The target is a Lactobacillaceae transcriptional regulator containing a TetR C-terminal domain of the Firmicutes type.

Target sequence: MFRQDYIQATNQAHSYTISLLIQVTQQLLSHKSFYRQVYQVNSQNSINHYIYQFNLKLATQAVMSNYHQEHLTVEQTLAIKYHTYGTMALFQELLYDQLDIPLNDLCIFEYQRTPDFLKQALSKNF

Starting nanobody, numbered sequentially along the chain: QVQLQESGGGLVMTGGSLRLSCAVSGRLFMISDVAWFRQAPGKEREFVSGMEFFGRKTYSADSVKDRFTISRDKTKNTVYLQMNSLKPEDTAVYYCAAVDIYLKDEPVGPGDFDYWGQGTQVTVSS

Folding the sequences together gives this model.
């Protein structure tokens, strides 16, 4: 479900923007009952593990493509991990109505916290 | 939208060599793997060789691993299949295929791939 939702939401994207983040989040929330159910059953964090691995692979490929690298640096790896964990935790809170903030404001915050090297790489590859 | 275009097929003598090309275009940063498949008349499509699109890992079917080499030209977004020591049994239509980010290592099934080229004929004569 997550892979399909992400691909669906980004298929016609032209750039990494606040609007793209809103579209991705809205696409995921369109299957809110599915994601709530998976998070409730998953005592082993398997959905969090999948989302994490998916995001890490996506970011890694974007960075390697944009900077012509074969490997991430340690610093790049840590920055991507840190950002991914934060956005996943905020999504889970949003999913359970535990985050009292407009969706637009959340996406602005996340866009602004995207590491510069990653933001640049994602903007070039859409 | 990812597009694949094969080229380089043709007629070659037993023991000869041929290099197939697969031009990959469109939204590239999400591509996980590219692979070559082949289909001989009356047979099912079978895996030949695959690789990570943005990495160095390659993998091949046992029947060809000593004769065929998959590689990528980073500057042209082109994946190659170098075929050496060709045998009549290698006669087939060769297809290039790609898959978006998926957490399965070394996909080898035709059902694992999202995008397909039109195919190119390779004929190995005695």
């Amino acid at each position: 479900m997550f892979r399909q939702d992400y691909i669906q939401a980004t298929n016609q994207a032209h750039s990494y923007t606040i609007s793209l983040l809103i579209q991705v989040t809205q696409q995921l929330l369109s299957h809110k009952s599915f994601y709530r159910q998976v998070y409730q059953v998953n005592s082993q964090n398997s959905i969090n593990h999948y989302i994490y691995q998916f995001n890490l692979k996506l970011a890694t490929q974007a960075v390697m493509s944009n900077y012509h690298q074969e490997h991430l640096t340690v610093e790049q790896t840590l920055a991507i991990k840190y950002h991914t964990y934060g956005t996943m935790a905020l999504f889970q809170e949003l999913l359970y109505d535990q985050l009292d903030i407009p969706l637009n404001d959340l996406c602005i915050f996340e866009y602004q916290r995207t590491p510069d090297f990653l933001k640049q790489a994602l903007s070039k590859n859409f | 939208q990812v597009q694949l275009q094969e080229s380089g097929g043709g007629l070659v003598m037993t023991g000869g060599s041929l290099r197939l090309s697969c031009a990959v275009s469109g939204r590239l940063f999400m591509i996980s793997d590219v692979a070559w498949f082949r289909q001989a008349p009356g047979k099912e499509r079978e895996f030949v060789s695959g690789m990570e699109f943005f990495g160095r890992k390659t993998y091949s079917a046992d029947s060809v691993k000593d004769r065929f080499t998959i590689s990528r030209d980073k500057t042209k977004n082109t994946v190659y299949l170098q075929m050496n020591s060709l045998k009549p049994e290698d006669t087939a239509v060769y297809y290039c295929a790609a898959v978006d980010i998926y957490l399965k290592d070394e996909p080898v099934g035709p059902g694992d791939f999202d995008y397909w080229g039109q195919g190119t004929q390779v004929t190995v004569s005695s």

Every structure and outcome below is a computed view of the interface, not a laboratory measurement.

## D33A and Y102S

In the starting binder, the first parent, Asp33 in CDR1 has no consistent target contact. Tyr102 in CDR3 rests against target Arg3 and makes a backbone hydrogen bond to Lys57. True or false: D33A with Y102S would boost affinity?

Prediction: False; computed affinity goes down, and the parent stays. The variant cannot be placed on the target with confidence. Losing the ring beside Arg3 may be responsible, but the two mutations' effects cannot be separated.

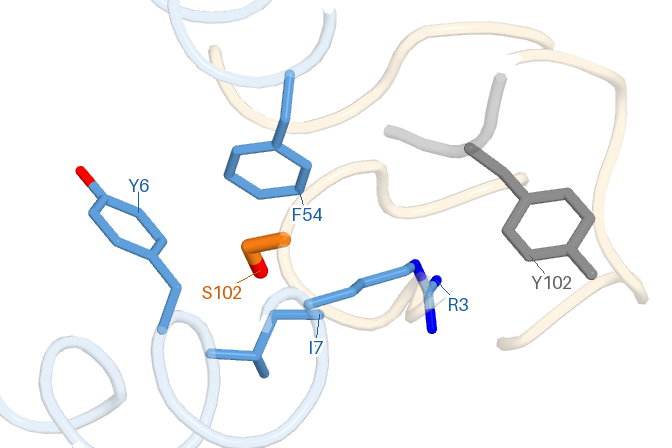
Y102S overlaid on the parent's pose, with the old side chain gray, the new one orange, and target Arg3, Tyr6, Ile7 and Phe54 blue. The close-ups each come from a single predicted structure, whose polar contacts are dashed; the description keeps to bonds found in a majority of the models.

## D100L

The binder's Asp100, in CDR3, lies against target Ile7 and forms a backbone hydrogen bond to Arg3. What is the effect of D100L on binding?

Prediction: Positive. Modelled binding improves, and this variant becomes the parent. Leucine keeps both contacts and probably suits the hydrophobic Ile7 better than a charged carboxylate does. Elsewhere, binder Arg27 gains hydrogen bonds to the backbone of target Thr10 and Ala13 and settles against Phe126. Binder Met30 leaves target Ile7, and binder Arg56 loses its packing and salt bridge with target Glu70.

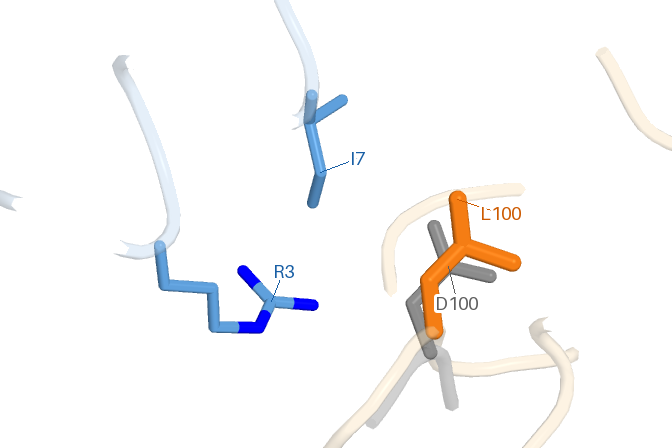
D100L beside target Arg3 and Ile7.

## L100V and Y102L

The parent's Leu100 touches target Arg3 and Ile7, while its Tyr102 makes a backbone hydrogen bond to target Lys57. Is a variant with L100V and Y102L at least as good as the parent?

Prediction: No, its expected binding falls short, and neither mutation is kept. Those contacts survive, Leu102 meets target Arg3, and binder Arg27 adds a hydrogen bond to the backbone of target Asn11. However, binder Met30 loses target Leu58, and binder Leu103 loses target Phe54 and Lys57. The pair may loosen the surrounding packing.

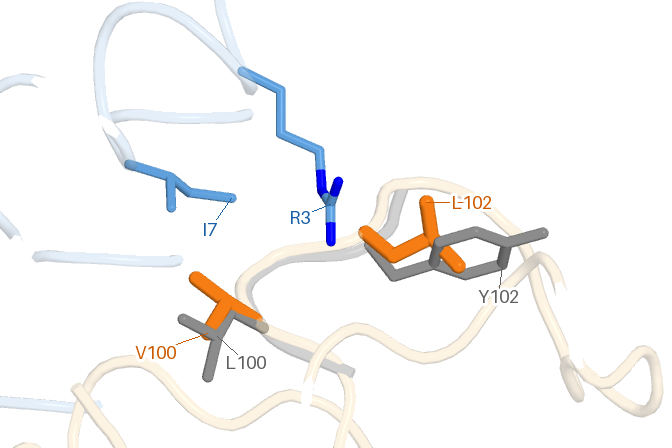
L100V and Y102L with target Arg3 and Ile7.

## L103N

Leu103, in the binder's CDR3, nestles among target Tyr50, Gln53, Phe54 and Lys57. True or false: L103N would strengthen binding?

Prediction: False; predicted affinity drops sharply, so leucine stays. No reliable binding arrangement emerges. Asparagine is close to leucine in size, but its polar amide is probably a poor partner for the aromatic rings in this helical patch.

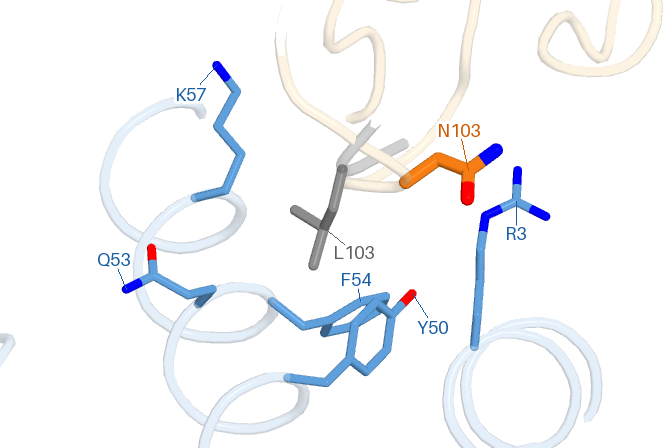
L103N with target Arg3, Tyr50, Gln53, Phe54 and Lys57.

## F53W and D112E

Neither Phe53 in the binder's CDR2 nor Asp112 in its CDR3 makes lasting contact with the target. What is the combined effect of F53W and D112E?

Prediction: Positive. Computed binding improves, and both mutations join the parent. Trp53 has no regular target contact, and Glu112 only grazes target Arg3. Binder Phe54 now meets target Met64, and binder Tyr102 regains its packing against Arg3. A larger ring might reposition CDR2, or the longer acid might favor the nearby arginine, but neither mutation can be credited alone.

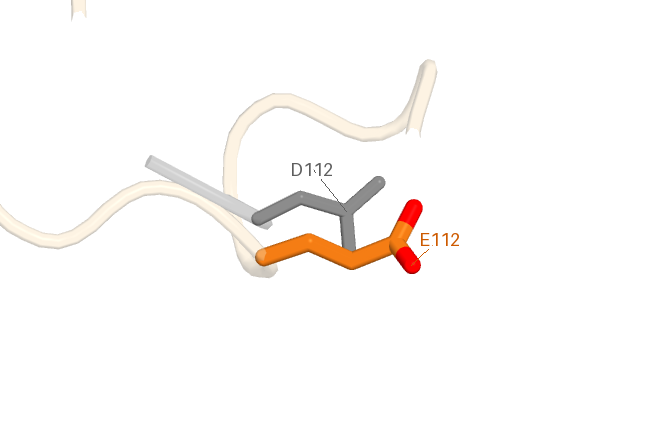
D112E, with no target residue near enough to draw.

## I31P and L100M

The binder's Ile31, in CDR1, forms a backbone hydrogen bond to target Gln61, and its Leu100 contacts target Arg3 and Ile7. Does a variant with I31P and L100M at least match the parent?

Prediction: No, modelled binding falls far short, and the parent stands. The variant's placement is uncertain. Proline lacks an amide hydrogen and restricts the backbone, so it could disrupt the bond to Gln61, though methionine may also contribute.

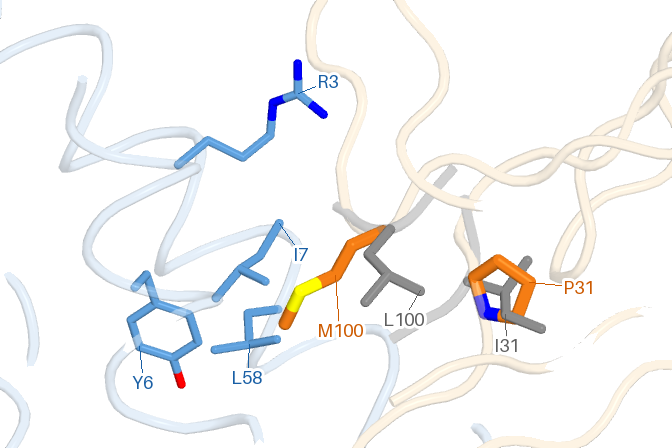
I31P and L100M with target Arg3, Tyr6, Ile7 and Leu58.

## R56K

Arg56, in the binder's CDR2, pairs with target Glu70 in the starting design but has no regular partner in the parent. True or false: R56K would raise affinity?

Prediction: False; expected affinity stays about level, and the parent keeps arginine. Lysine finds no regular partner either. Exchanging positive side chains at an unengaged position appears to matter little.

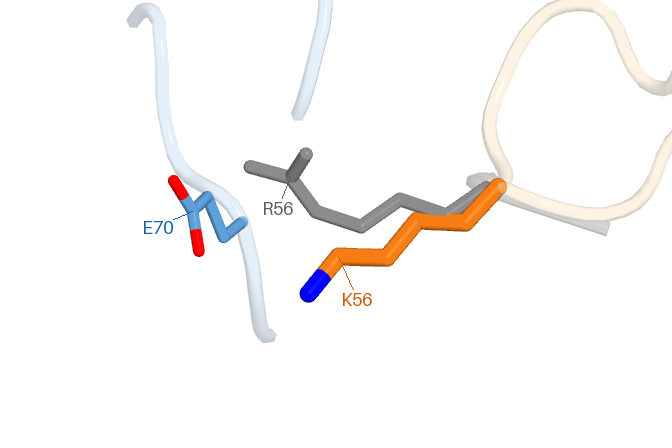
R56K with target Glu70.

## V108T

Val108 sits in the binder's CDR3 without any persistent target contact. How does V108T affect binding?

Prediction: Positive. Predicted binding improves, and the mutation is carried forward. Threonine keeps valine's branched shape while replacing a methyl group with a hydroxyl. It does not engage the target either, so the contacts leave this gain unexplained.

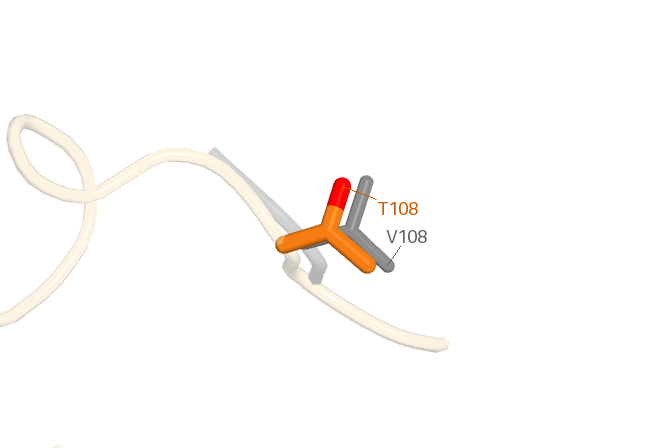
V108T, with no target residue close enough to show.

## V99A

The binder's Val99, in CDR3, only brushes target Arg3. If the bar is binding as well as the parent, does V99A clear it?

Prediction: No, computed binding is far weaker, and valine stays. Alanine has no consistent target contact, but losing so faint a touch hardly explains the drop. Valine may instead support the shape of the CDR3 stretch that follows it.

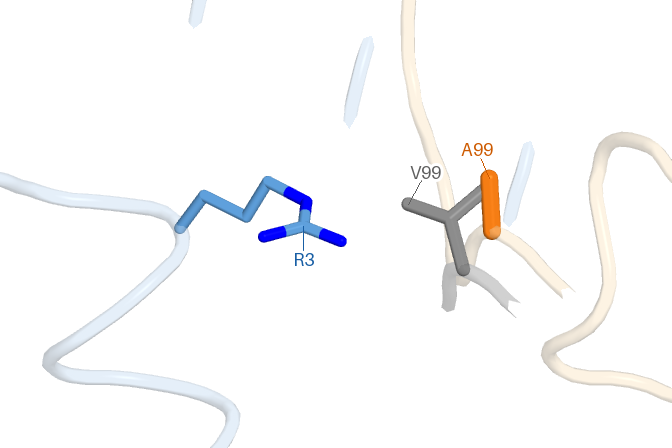
V99A near target Arg3.

## F29D and D114T

Phe29, in the binder's CDR1, lies among target Leu58, Ala62, Leu122, Asn125 and Phe126, with a backbone hydrogen bond to Gln61. Binder Asp114, in CDR3, forms a salt bridge with target Arg3. True or false: F29D with D114T would tighten binding?

Prediction: False; modelled affinity falls steeply, and both mutations are dropped. No dependable pose is found. One mutation puts a charge where a largely hydrophobic patch is met, and the other removes the charge paired with Arg3. Either could be costly.

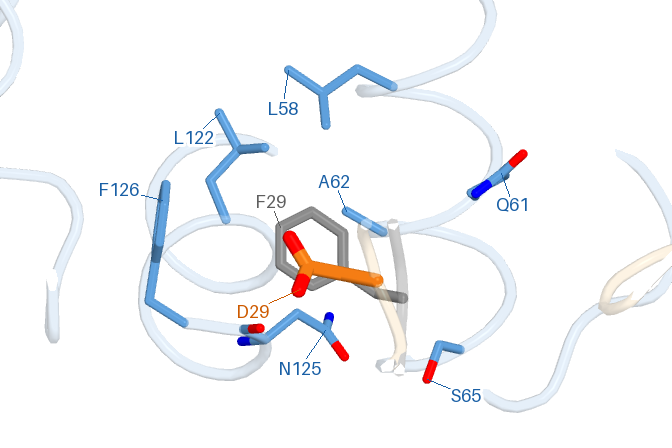
F29D with target Leu58, Gln61, Ala62, Leu122, Asn125 and Phe126.

## R27K

The binder's Arg27, in CDR1, hydrogen-bonds to the backbone of target Thr10 and Ala13 and leans on Phe126. What does R27K do to binding?

Prediction: Neutral. Expected binding is about the same, so the parent is unchanged. Lysine keeps these contacts and adds a hydrogen bond to the backbone of target Asn11, a residue that binder Tyr115 now also bonds to. Either long, positive donor seems able to serve here, and the extra bonds bring no evident benefit.

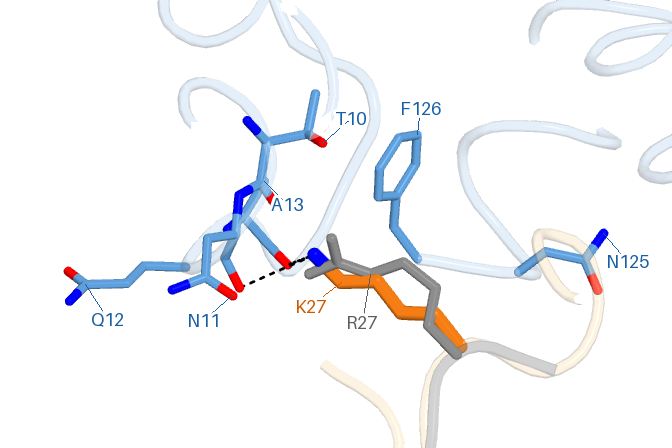
R27K with target Thr10, Asn11, Ala13 and Phe126.

## L103S

The parent's Leu103 fits against target Tyr50, Gln53, Phe54 and Lys57. Does the L103S variant bind at least as well?

Prediction: No, it is predicted to fall far short and is set aside. It has no convincing position on the target. Serine is small and polar, so, like asparagine, it probably cannot supply the hydrophobic surface that leucine offers.

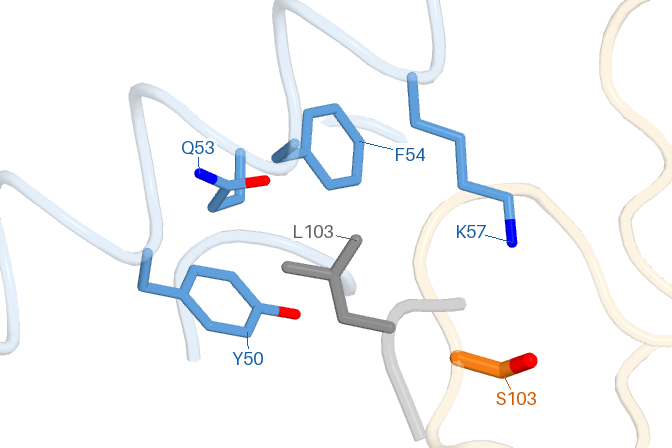
L103S overlaid on the parent's pose, with target Tyr50, Gln53, Phe54 and Lys57.

## L103W

The target patch around binder Leu103 includes the aromatic rings of Tyr50 and Phe54. True or false: L103W would increase affinity?

Prediction: False; computed affinity is much lower, and leucine remains. The binding arrangement is again uncertain. Hydrophobic character alone appears insufficient, as tryptophan may be too bulky or rigid. Together with asparagine and serine, this suggests a site sensitive to both shape and polarity.

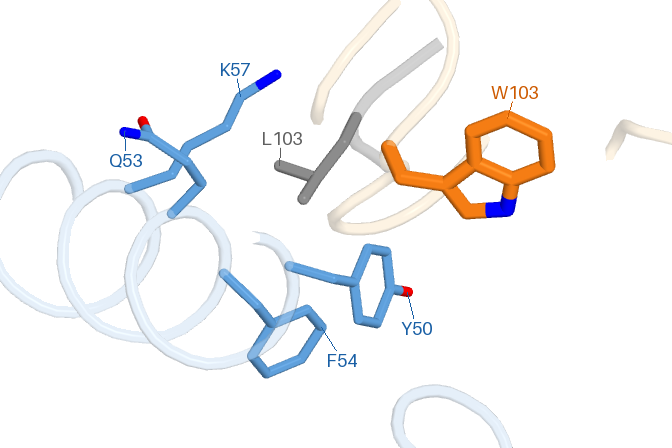
L103W with target Tyr50, Gln53, Phe54 and Lys57.

## F29S

Binder Phe29 contacts target Leu58, Ala62, Leu122, Asn125 and Phe126, alongside its backbone bond to Gln61. What is the effect of F29S?

Prediction: Negative. Modelled binding weakens, and the parent keeps phenylalanine. Serine preserves the bond to Gln61 and the contact with Asn125 but loses the hydrophobic partners. The ring's packing probably provides a grip that the backbone bond cannot replace.

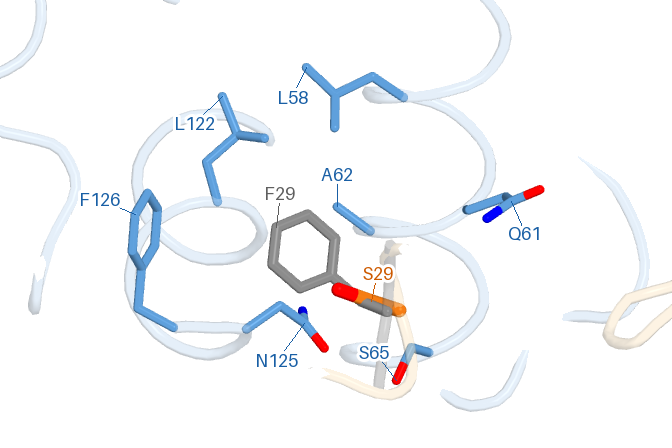
F29S with target Leu58, Gln61, Ala62, Leu122, Asn125 and Phe126.

## Y102N

The parent's Tyr102 lies against target Arg3 and makes a backbone hydrogen bond to Lys57. Does Y102N hold its own against the parent?

Prediction: No, expected binding is far weaker, and tyrosine stays. Asparagine keeps the backbone bond but loses the packing with Arg3, while binder Met30 parts from target Leu58. Tyrosine's broad ring may both cover the arginine and steady the interface, which also fits the earlier variants containing serine or leucine here.

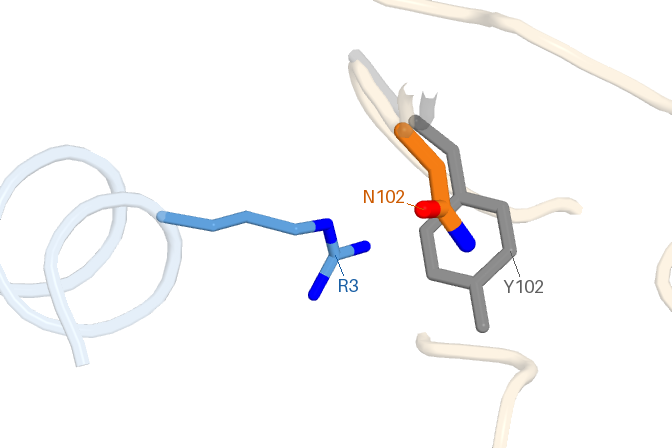
Y102N beside target Arg3.

## D114Y

The binder's Asp114 pairs its negative charge with target Arg3. True or false: D114Y would improve affinity?

Prediction: False; predicted affinity drops greatly, so aspartate is retained. Tyrosine reaches target Ile7, but the salt bridge is gone. The new packing apparently cannot make up for the lost charge pair.

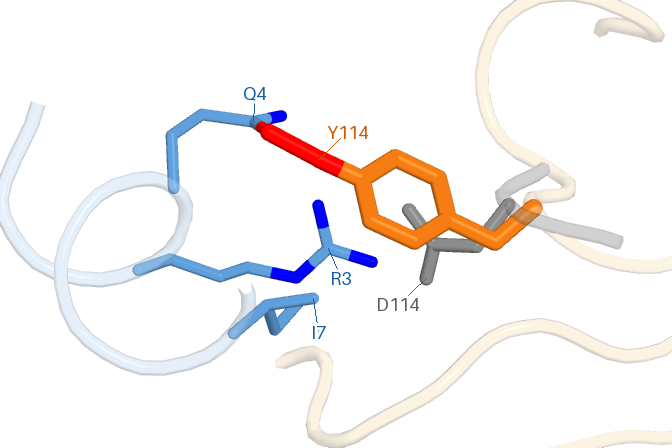
D114Y with target Arg3, Gln4 and Ile7.

## F29Y and L100W

Binder Phe29 meets target Leu58, Gln61, Ala62, Leu122, Asn125 and Phe126, while binder Leu100 meets target Arg3 and Ile7. How do F29Y and L100W together affect binding?

Prediction: Negative. Computed binding is much weaker, and neither mutation is adopted. Tyr29 loses Leu122 but keeps the other partners, and Trp100 retains leucine's contacts. So modest a change does not fully explain the drop. The added hydroxyl or the bulkier tryptophan may fit poorly, but neither is tested alone.

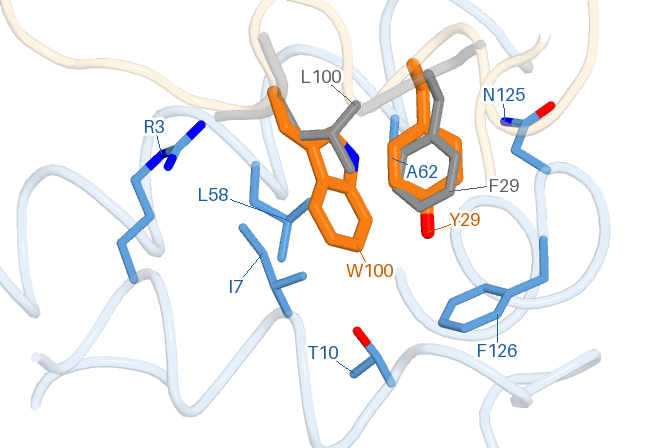
F29Y and L100W with target Arg3, Ile7, Thr10, Leu58, Ala62, Asn125 and Phe126.

## What does this target want from a binder?

The best design carries F53W, D100L, V108T and D112E. It is predicted to bind far better than the starting nanobody, with moderate confidence in the modelled interface.

Final sequence: QVQLQESGGGLVMTGGSLRLSCAVSGRLFMISDVAWFRQAPGKEREFVSGMEWFGRKTYSADSVKDRFTISRDKTKNTVYLQMNSLKPEDTAVYYCAAVLIYLKDEPTGPGEFDYWGQGTQVTVSS

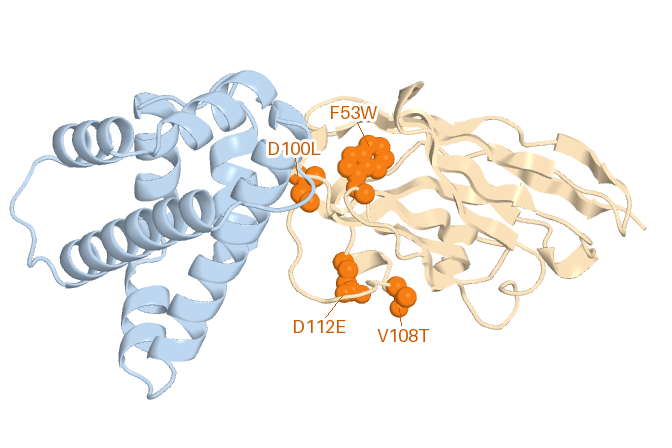
The final complex, with the target pale blue, the binder pale orange, and side chains that differ from the start as orange spheres.

In the binder's CDR3, the predictions favor leucine at 100 against target Ile7, and leucine at 103 against target Tyr50, Gln53, Phe54 and Lys57. Target Arg3 is best served by tyrosine at binder position 102 and a negative charge at 114. Valine at 99 and threonine at 108 are also favored despite little or no contact, as are Trp53 and Glu112 taken as a pair.

In CDR1, they favor phenylalanine at 29 for the hydrophobic patch around target Leu58, Leu122 and Phe126, and arginine or lysine at 27 for the target backbone at Thr10 and Ala13. Binder Met30, Phe54 and Ile101 add packing, and Ile31 and Ser32 add hydrogen bonds, though no variant isolates their roles.

The predictions argue against polar or oversized side chains at binder position 103, small polar ones at 29 or 102, trimming Val99, and giving up the salt bridge at 114. Proline at 31, tyrosine at 29, and valine, methionine or tryptophan at 100 also warrant caution, although each appears only alongside another mutation.